The surface of the quinol monooxygenase YgiN that this antibody covers is a patch where helices meet the edge of a sheet. Hydrophobic side chains line its middle, and charged ones sit around the rim.

Target sequence: MILVTGSILARADCFDEVLRSCIEHVERSRQEPGCISHDVHVDCQNPMRLFFFEQWADEAALRTHFAVEGSKAFVKSLKGRIVETSGTKIYRTEEIAR

Starting antibody Fv: VH: QVHLVQSGAEVKEPGSSVTVSCKASGGFFFMLGFSWVRQAPGQGLEWMGGIIPFLDFGTSAQRFQGRVTFTADESTTTVYMDLSSLRSDDTAVYYCARDYGDGIPFLSRGEPSQEDSWGQGTLVTVSS VL: EIVMTQSPATLSLSSGERATLSCRASRSVGKELAWYQQKPGQAPRLLIYDASKRATGFSARFAGSGSGTEFTLTISSLQSEDSAIYYCQQKGRSSSQTFGQGTKVEIK

Modelled complex:
């Protein structure tokens, strides 16, 4: 399983537009083959910060996700609207059985 | 850690073209951004442009527009710089470098504990 | 295009001295600025990113500061291995990136 995290700090003057774009991206991504989960969260200690948490079946599913035109358009739409980003962190993971 | 290995030195005639390859290993290639930088003998660094493979996005410095093309082959994890209409003042060492992606959300900078990588450089000599 | 101007062109100092290198941008680049160290016959190495964050493998003697149009690289106690050319680079408020012309640091 592939775990993906990332955050963006939106400019306050375009936060609502950024949040809408994030939600549309997440909802589209959930329908893609190999998506286990794709979620966006508001940071409760900084409400302009949006945090993404994603689970993908394998690397191929993640590659396909980045190749989707909707994903490319989403990333490009954020130009000029973001103060900072953590970038994307990608992990190979396995859930520990209890 | 991302490691970059470039193709070997080349000697070219004026008016011809050159292709420099840069093979990346380590990391997820489709998540990497790349810049190309050249350095003429005894001169400073000159940014030529770059490519973000997964976005199908490339830019070139204005002085190279129309002469330079950047491409990527995900299957071989290799990026290419093609420079055409070579002149003697194109003689330089050409570097590929991992671009840590300032200003592009979700690109590269997710690994702050790793150094940015540069290739070893490729000398291109255009005979006069 | 954003022009990056470095000063001085050459900085000759004794071992143990403090070096101060300046980089000026023709327009604001926020904190989108990097510093590189290049030794003869070698590729450049990333030294500072985001104006003030030090790359892994460089001593705490190296410090970057500034924002907007004015940036400084400080080497708090010069050592012989610090002899190199240092470049600043604006990293990306536009589709173009540009380097300064470099500052050569020499140990007397």
């Amino acid at each position: 399983m592939i775990l993906v995290t990332g955050s963006i700090l939106a400019r306050a003057d375009c936060f609502d537009e950024v949040l809408r774009s994030c939600i549309e991206h997440v909802e589209r991504s959930r329908q893609e083959p190999g998506c286990i989960s794709h979620d966006v969260h508001v940071d409760c200690q900084n409400p302009m910060r949006l945090f993404f948490f994603e689970q993908w079946a394998d690397e191929a599913a993640l590659r396909t996700h980045f190749a989707v035109e909707g994903s490319k358009a989403f990333v490009k739409s954020l130009k000029g609207r973001i103060v900072e980003t953590s970038g994307t962190k990608i992990y190979r993971t396995e859930e520990i059985a209890r | 850690q991302v490691h970059l290995v470039q193709s070997g030195a080349e000697v070219k005639e004026p008016g011809s073209s050159v292709t420099v390859s840069c093979k990346a290993s380590g990391g997820f290639f489709f998540m990497l951004g790349f810049s190309w930088v050249r350095q003429a003998p005894g001169q400073g660094l000159e940014w030529m442009g770059g490519i973000i493979p997964f976005l199908d996005f490339g830019t070139s410095a204005q002085r190279f527009q129309g002469r330079v093309t950047f491409t990527a082959d995900e299957s071989t994890t290799t990026v290419y710089m093609d420079l055409s209409s070579l002149r003697s003042d194109d003689t330089a060492v050409y570097y590929c470098a991992r671009d840590y992606g300032d200003g592009i959300p979700f690109l590269s900078r997710g690994e702050p504990s790793q150094e940015d990588s540069w290739g070893q450089g490729t000398l291109v000599t255009v005979s006069s | 295009e954003i022009v990056m101007t470095q000063s001085p062109a050459t900085l000759s100092l004794s071992s143990g001295e403090r070096a101060t290198l300046s980089c000026r941008a023709s327009r604001s680049v926020g904190k989108e600025l990097a510093w590189y160290q290049q030794k003869p016959g070698q590729a450049p190495r990333l030294l500072i990113y985001d104006a003030s964050k030090r790359a892994t493998g460089f001593s705490a003697r190296f410090a970057g500061s500034g924002s907007g149009t004015e940036f400084t690289l400080t080497i708090s106690s010069l050592q012989s291995e610090d002899s190199a050319i240092y470049y600043c680079q604006q990293k990306g408020r536009s589709s173009s990136q540009t380097f300064g012309q470099g500052t050569k640091v020499e140990i007397k």

All structures and binding changes here come from a structure prediction model, not from lab measurements. Residues are numbered sequentially along each chain, not by an antibody scheme. Antibody residues are marked heavy-chain or light-chain, and the residues they touch belong to YgiN. Each trial is compared with the baseline, the best design so far.

Trial 1 makes the heavy-chain substitution F28V in CDR-H1, where the phenylalanine rests against E59 and I90. Predicted binding is weaker. The variant has no reliable pose, but a short, branched valine may simply not reach as far as the ring.

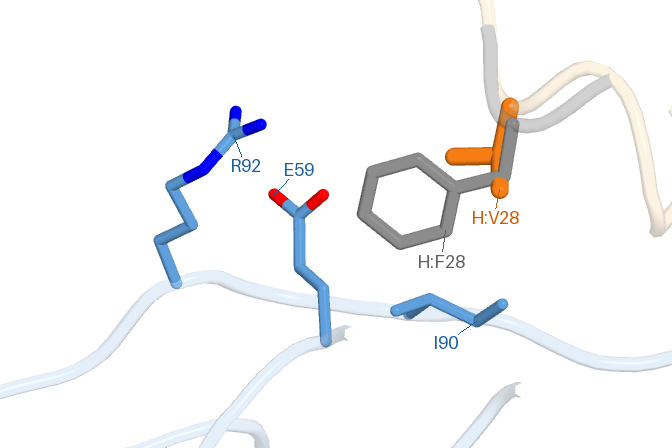
Heavy-chain F28V laid onto the earlier pose, with the old side chain gray, the new one orange, and target E59, I90 and R92 blue. In every panel, a dashed line is a polar contact in that particular model; the description keeps to bonds found in a majority of the models.

Trial 2 pairs heavy-chain M31H and F106T. The CDR-H1 methionine touches F66, T88 and I90. The CDR-H3 phenylalanine sits in a pocket formed by G6, I8, F52 and F74, and its backbone hydrogen-bonds to T88. Computed binding goes down, and the pose is uncertain. Both substitutions bring polar groups to largely hydrophobic surfaces, so either could be responsible.

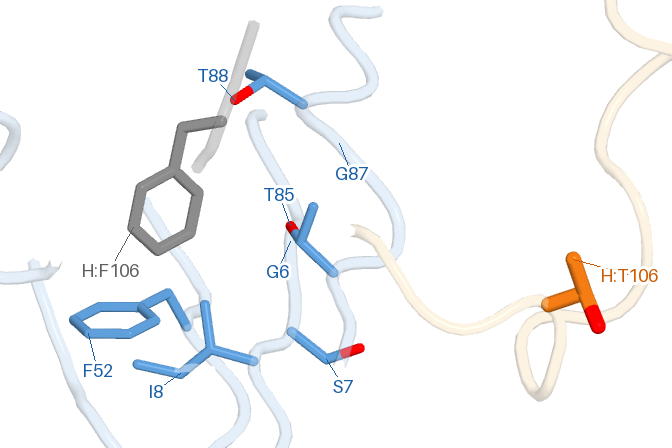
Heavy-chain F106T laid onto the earlier pose, near target G6, I8, F52 and T88.

Trial 3 combines heavy-chain F30Y, R109Q and P112K. The phenylalanine, in CDR-H1, lies against R63 and F66. In CDR-H3, the arginine grazes T85, S86 and G87, and the proline has no lasting contact. Predicted binding is about the same, so the baseline stays. The tyrosine touches F66 and A67, heavy-chain F28 gains F66, and neither new CDR-H3 residue engages the target. One aromatic ring seems to stand in for another.

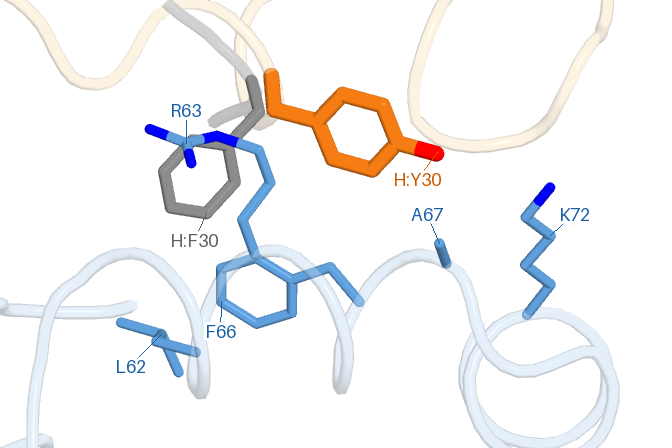
Heavy-chain F30Y beside target R63, F66 and A67.

Trial 4 tests heavy-chain M31R alone, replacing the methionine that meets F66, T88 and I90. The result is weaker predicted binding. There is no dependable pose to inspect, though burying a charge on this mostly nonpolar patch is probably costly.

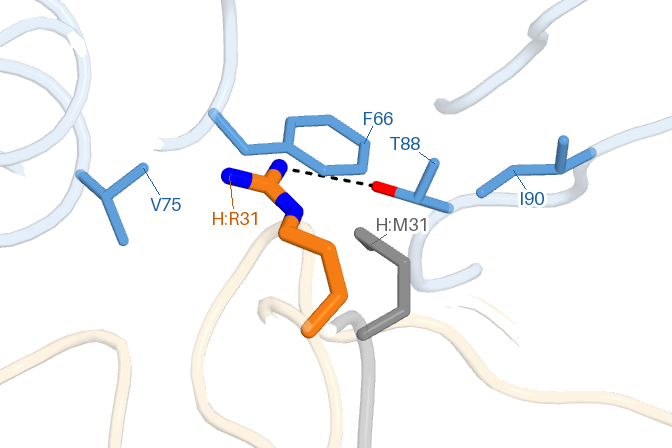
Heavy-chain M31R with target F66, T88 and I90.

Trial 5 makes heavy-chain M31L at that same patch, along with heavy-chain F54M in CDR-H2, where the ring touches F66. Computed binding goes up, and both substitutions enter the baseline. The leucine keeps F66 and T88, the new methionine lies along S71, K72 and V75, and the backbone of heavy-chain G27 gains a hydrogen bond to R63. Leucine preserves the hydrophobic character, and a flexible methionine may follow the helix better than a ring, but their effects cannot be separated.

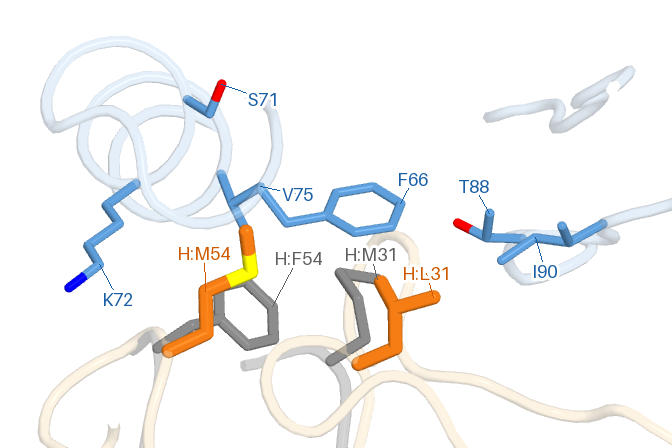
Heavy-chain M31L and F54M, with the old binder laid onto the new pose, near target F66, S71, K72, V75 and T88.

Trial 6 introduces heavy-chain F28N. In the current baseline, this phenylalanine reaches E59, L62, R63, F66 and I90. Predicted binding is much weaker, and the antibody cannot be placed with confidence. A small polar amide is probably a poor replacement for such a broad nonpolar contact.

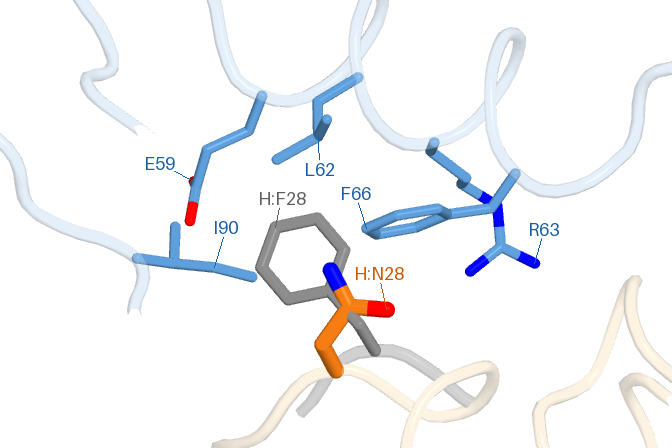
Heavy-chain F28N among target E59, L62, R63, F66 and I90.

Trial 7 moves next door with heavy-chain G27W, changing the glycine whose backbone bonds to R63. Computed binding goes down. The tryptophan settles against E59, L62, R63 and I90, while heavy-chain F28 loses E59 and R63. The two rings appear to compete for one surface, so the new contacts come at a neighbor's expense.

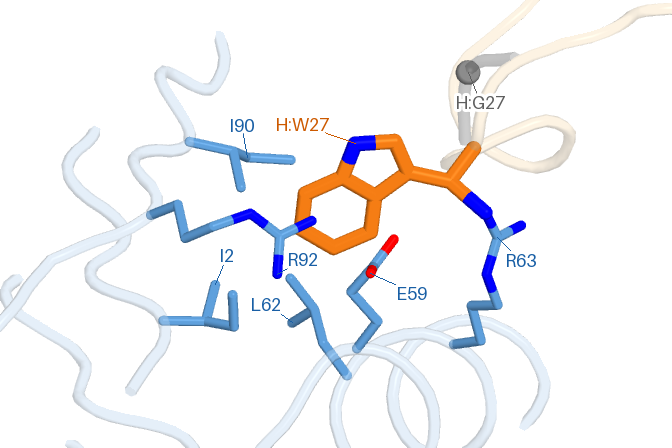
Heavy-chain G27W near target E59, L62, R63 and I90.

Trial 8 brings together heavy-chain F57E, Y100R and E111A. The CDR-H2 phenylalanine only brushes K79, and the two CDR-H3 residues make no consistent contact. Predicted binding is stronger, and all three are carried forward. The new glutamate forms a salt bridge with K79, and heavy-chain F106 gains a backbone-to-backbone hydrogen bond with T88. The charge pair is the most direct explanation, since the arginine and alanine stay off the target, though they could influence the loop's shape.

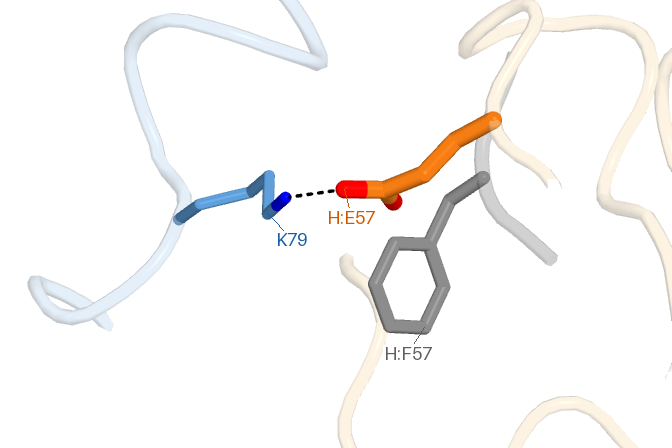
Heavy-chain F57E beside target K79.

Trial 9 combines heavy-chain P105H with light-chain K53N and S96P. The CDR-H3 proline rests on L78 and I82, while the light-chain residues, in CDR-L2 and CDR-L3, have no stable contact. Computed binding is essentially unchanged, and the baseline is kept. The antibody shifts, the histidine meets G87, and heavy-chain F106 loses G6, I8 and F52. The contacts do not explain why those losses cost so little.

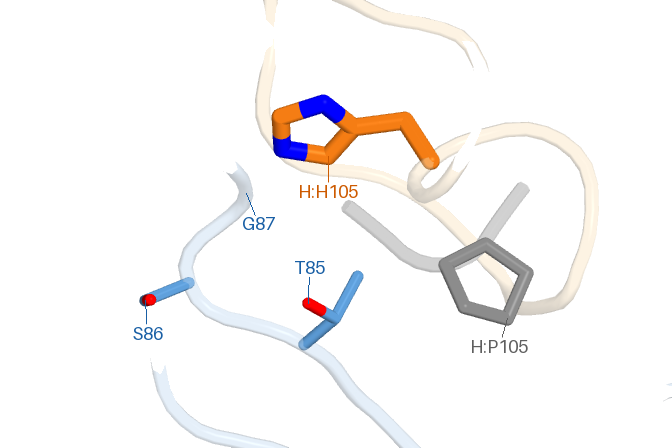
Heavy-chain P105H, with the old binder laid onto the new pose, near target T85, S86 and G87.

Trial 10 makes heavy-chain L31W and F106I. The leucine touches F66 and T88. The phenylalanine fills its pocket, which now includes L78, and its backbone bonds to T85 and T88. Computed binding drops sharply, leaving no trustworthy pose. Tryptophan may be too bulky for its site, isoleucine may fit the pocket poorly, or both.

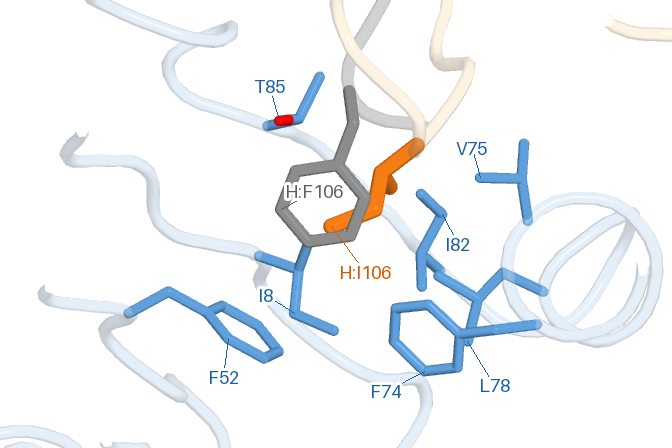
Heavy-chain F106I with target I8, F52, F74 and L78.

Trial 11 pairs heavy-chain G27D and F106Q, altering the glycine bonded to R63 and the ring in the pocket. Predicted binding is far weaker. In a shifted pose, the aspartate forms a salt bridge with R92 but sits near the like charge of E59, and the glutamine finds no steady partner. Heavy-chain F28 loses F66 and heavy-chain F30 loses A67. New contacts from heavy-chain L31 and D102 apparently cannot offset the lost packing and possible repulsion.

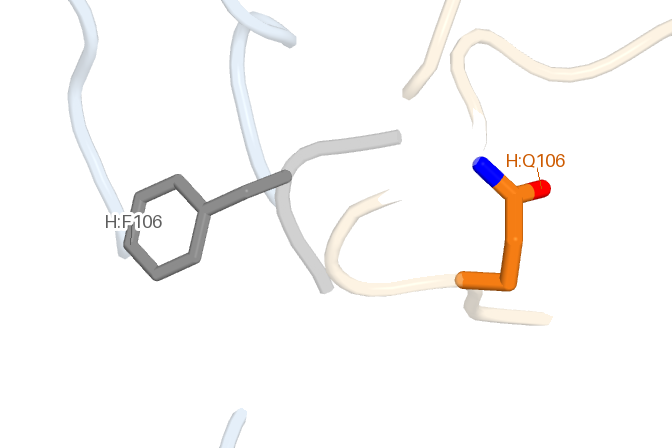
Heavy-chain F106Q, with the old binder laid onto the new pose and no target residue close enough to draw.

Trial 12 changes CDR-H3 with heavy-chain P105H, F106W and E115F. The proline touches L78 and I82, the phenylalanine occupies the pocket, and the glutamate has no regular contact. Predicted binding holds about level, so none is kept. The pose moves, the histidine touches T85, and neither new aromatic residue holds on to the target. Instead, heavy-chain L107 meets L78 and K79, and heavy-chain D102 bonds to the backbone of T88. This alternative arrangement may compensate for the lost pocket contacts.

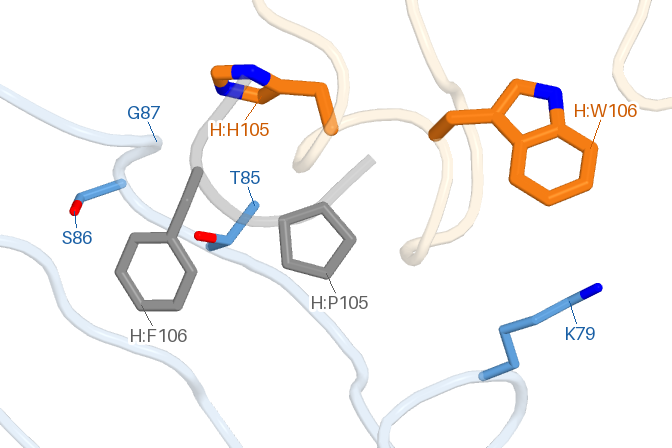
Heavy-chain P105H and F106W, with the old binder laid onto the new pose, near target K79, T85, S86 and G87.

Trial 13 tests heavy-chain F28P, replacing the ring that spans E59, L62, R63, F66 and I90. Computed binding goes down steeply. Proline retains only F66 and I90, and the bond from heavy-chain G27 to R63 disappears. As with valine and asparagine, a smaller side chain probably covers too little, and proline may also distort the loop's backbone.

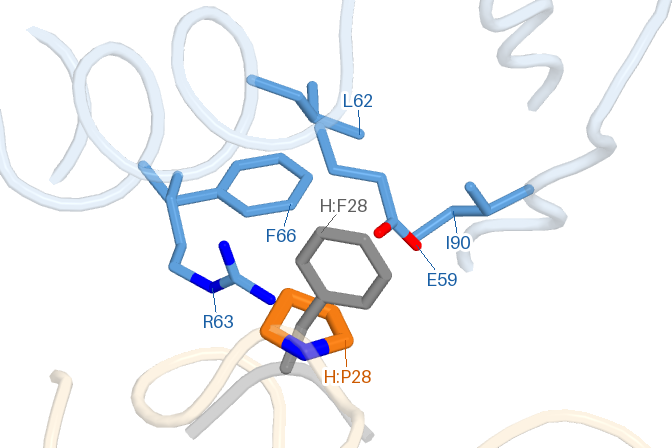
Heavy-chain F28P among target E59, L62, R63, F66 and I90.

Trial 14 combines heavy-chain F28L, F106L and L107Y. The two phenylalanines occupy the patch around L62 and the pocket, respectively, while the CDR-H3 leucine skims G87. Predicted binding is much weaker. Heavy-chain L28 makes only glancing contact with R63, F66 and I90. Heavy-chain L106 keeps I8, F52, F74 and its bonds to T88, and the tyrosine's backbone also bonds to T88. Heavy-chain M54 loses contact with F66. Losing the CDR-H1 ring is a plausible cause, given the earlier single substitutions, but this trial does not isolate it.

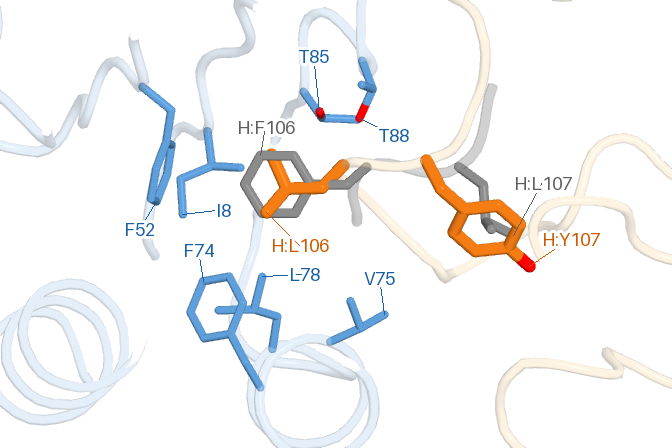
Heavy-chain F106L and L107Y with target I8, F52, F74 and T88.

Trial 15 makes heavy-chain F30L, where the phenylalanine now touches F66, A67 and K72. Computed binding goes up by a large margin, and this becomes the baseline. The leucine keeps F66 and A67, while over in CDR-H3, heavy-chain R109 settles onto T85 and S86. A smaller hydrophobic side chain may let the whole antibody seat better, which the similarly sized tyrosine would not have offered in place of phenylalanine.

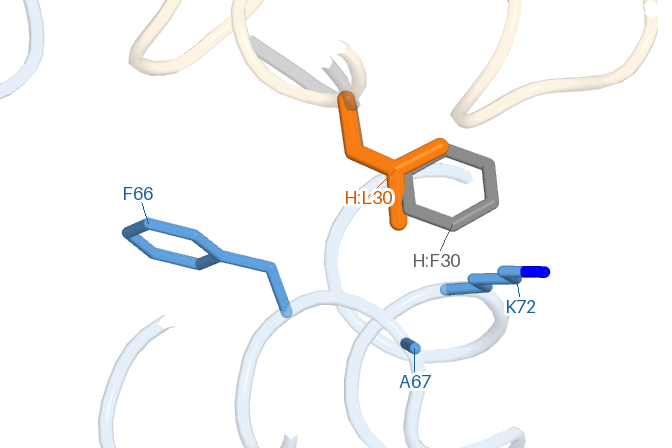
Heavy-chain F30L beside target F66, A67 and K72.

The design from trial 15 is the best overall, with far stronger predicted binding than the start and a confidently modelled interface. It carries heavy-chain F30L, M31L, F54M, F57E, Y100R and E111A, and its light chain is unchanged.

Final antibody Fv: VH: QVHLVQSGAEVKEPGSSVTVSCKASGGFFLLLGFSWVRQAPGQGLEWMGGIIPMLDEGTSAQRFQGRVTFTADESTTTVYMDLSSLRSDDTAVYYCARDRGDGIPFLSRGAPSQEDSWGQGTLVTVSS VL: EIVMTQSPATLSLSSGERATLSCRASRSVGKELAWYQQKPGQAPRLLIYDASKRATGFSARFAGSGSGTEFTLTISSLQSEDSAIYYCQQKGRSSSQTFGQGTKVEIK

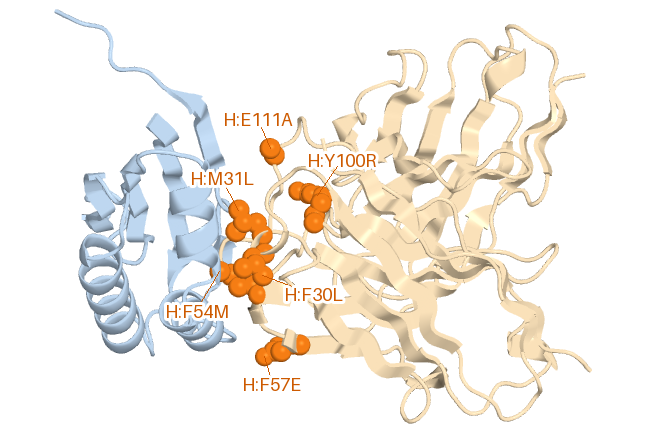
The whole final complex, with the target pale blue, the binder pale orange, and side chains that differ from the start as orange spheres.

The predictions favor a heavy-chain interface with a phenylalanine in each of two hydrophobic sites. Heavy-chain F28 covers E59, L62, R63, F66 and I90, and every variant replacing it has weaker predicted binding. Heavy-chain F106 fills the pocket around I8, F52 and F74 and pairs its backbone with T88, while heavy-chain P105 covers L78 and I82. The case for this second ring is less direct, since it never changes alone and shifted poses sometimes do about as well without its contacts.

Along the target's helices, the predictions favor medium-sized nonpolar side chains: heavy-chain L30 and L31 against F66, and heavy-chain M54 and L55 against V75. At the rim they favor acids opposite lysines, with heavy-chain E57 meeting K79 and the heavy-chain framework residue E74 meeting K72.

The changes to avoid, by the same predictions, are a smaller side chain at heavy-chain position 28, a bulky neighbor at heavy-chain position 27, and a positive charge at heavy-chain position 31. Polar or very large residues at that last position, and polar or beta-branched ones at heavy-chain position 106, also look unfavorable, although that evidence comes only from combined substitutions.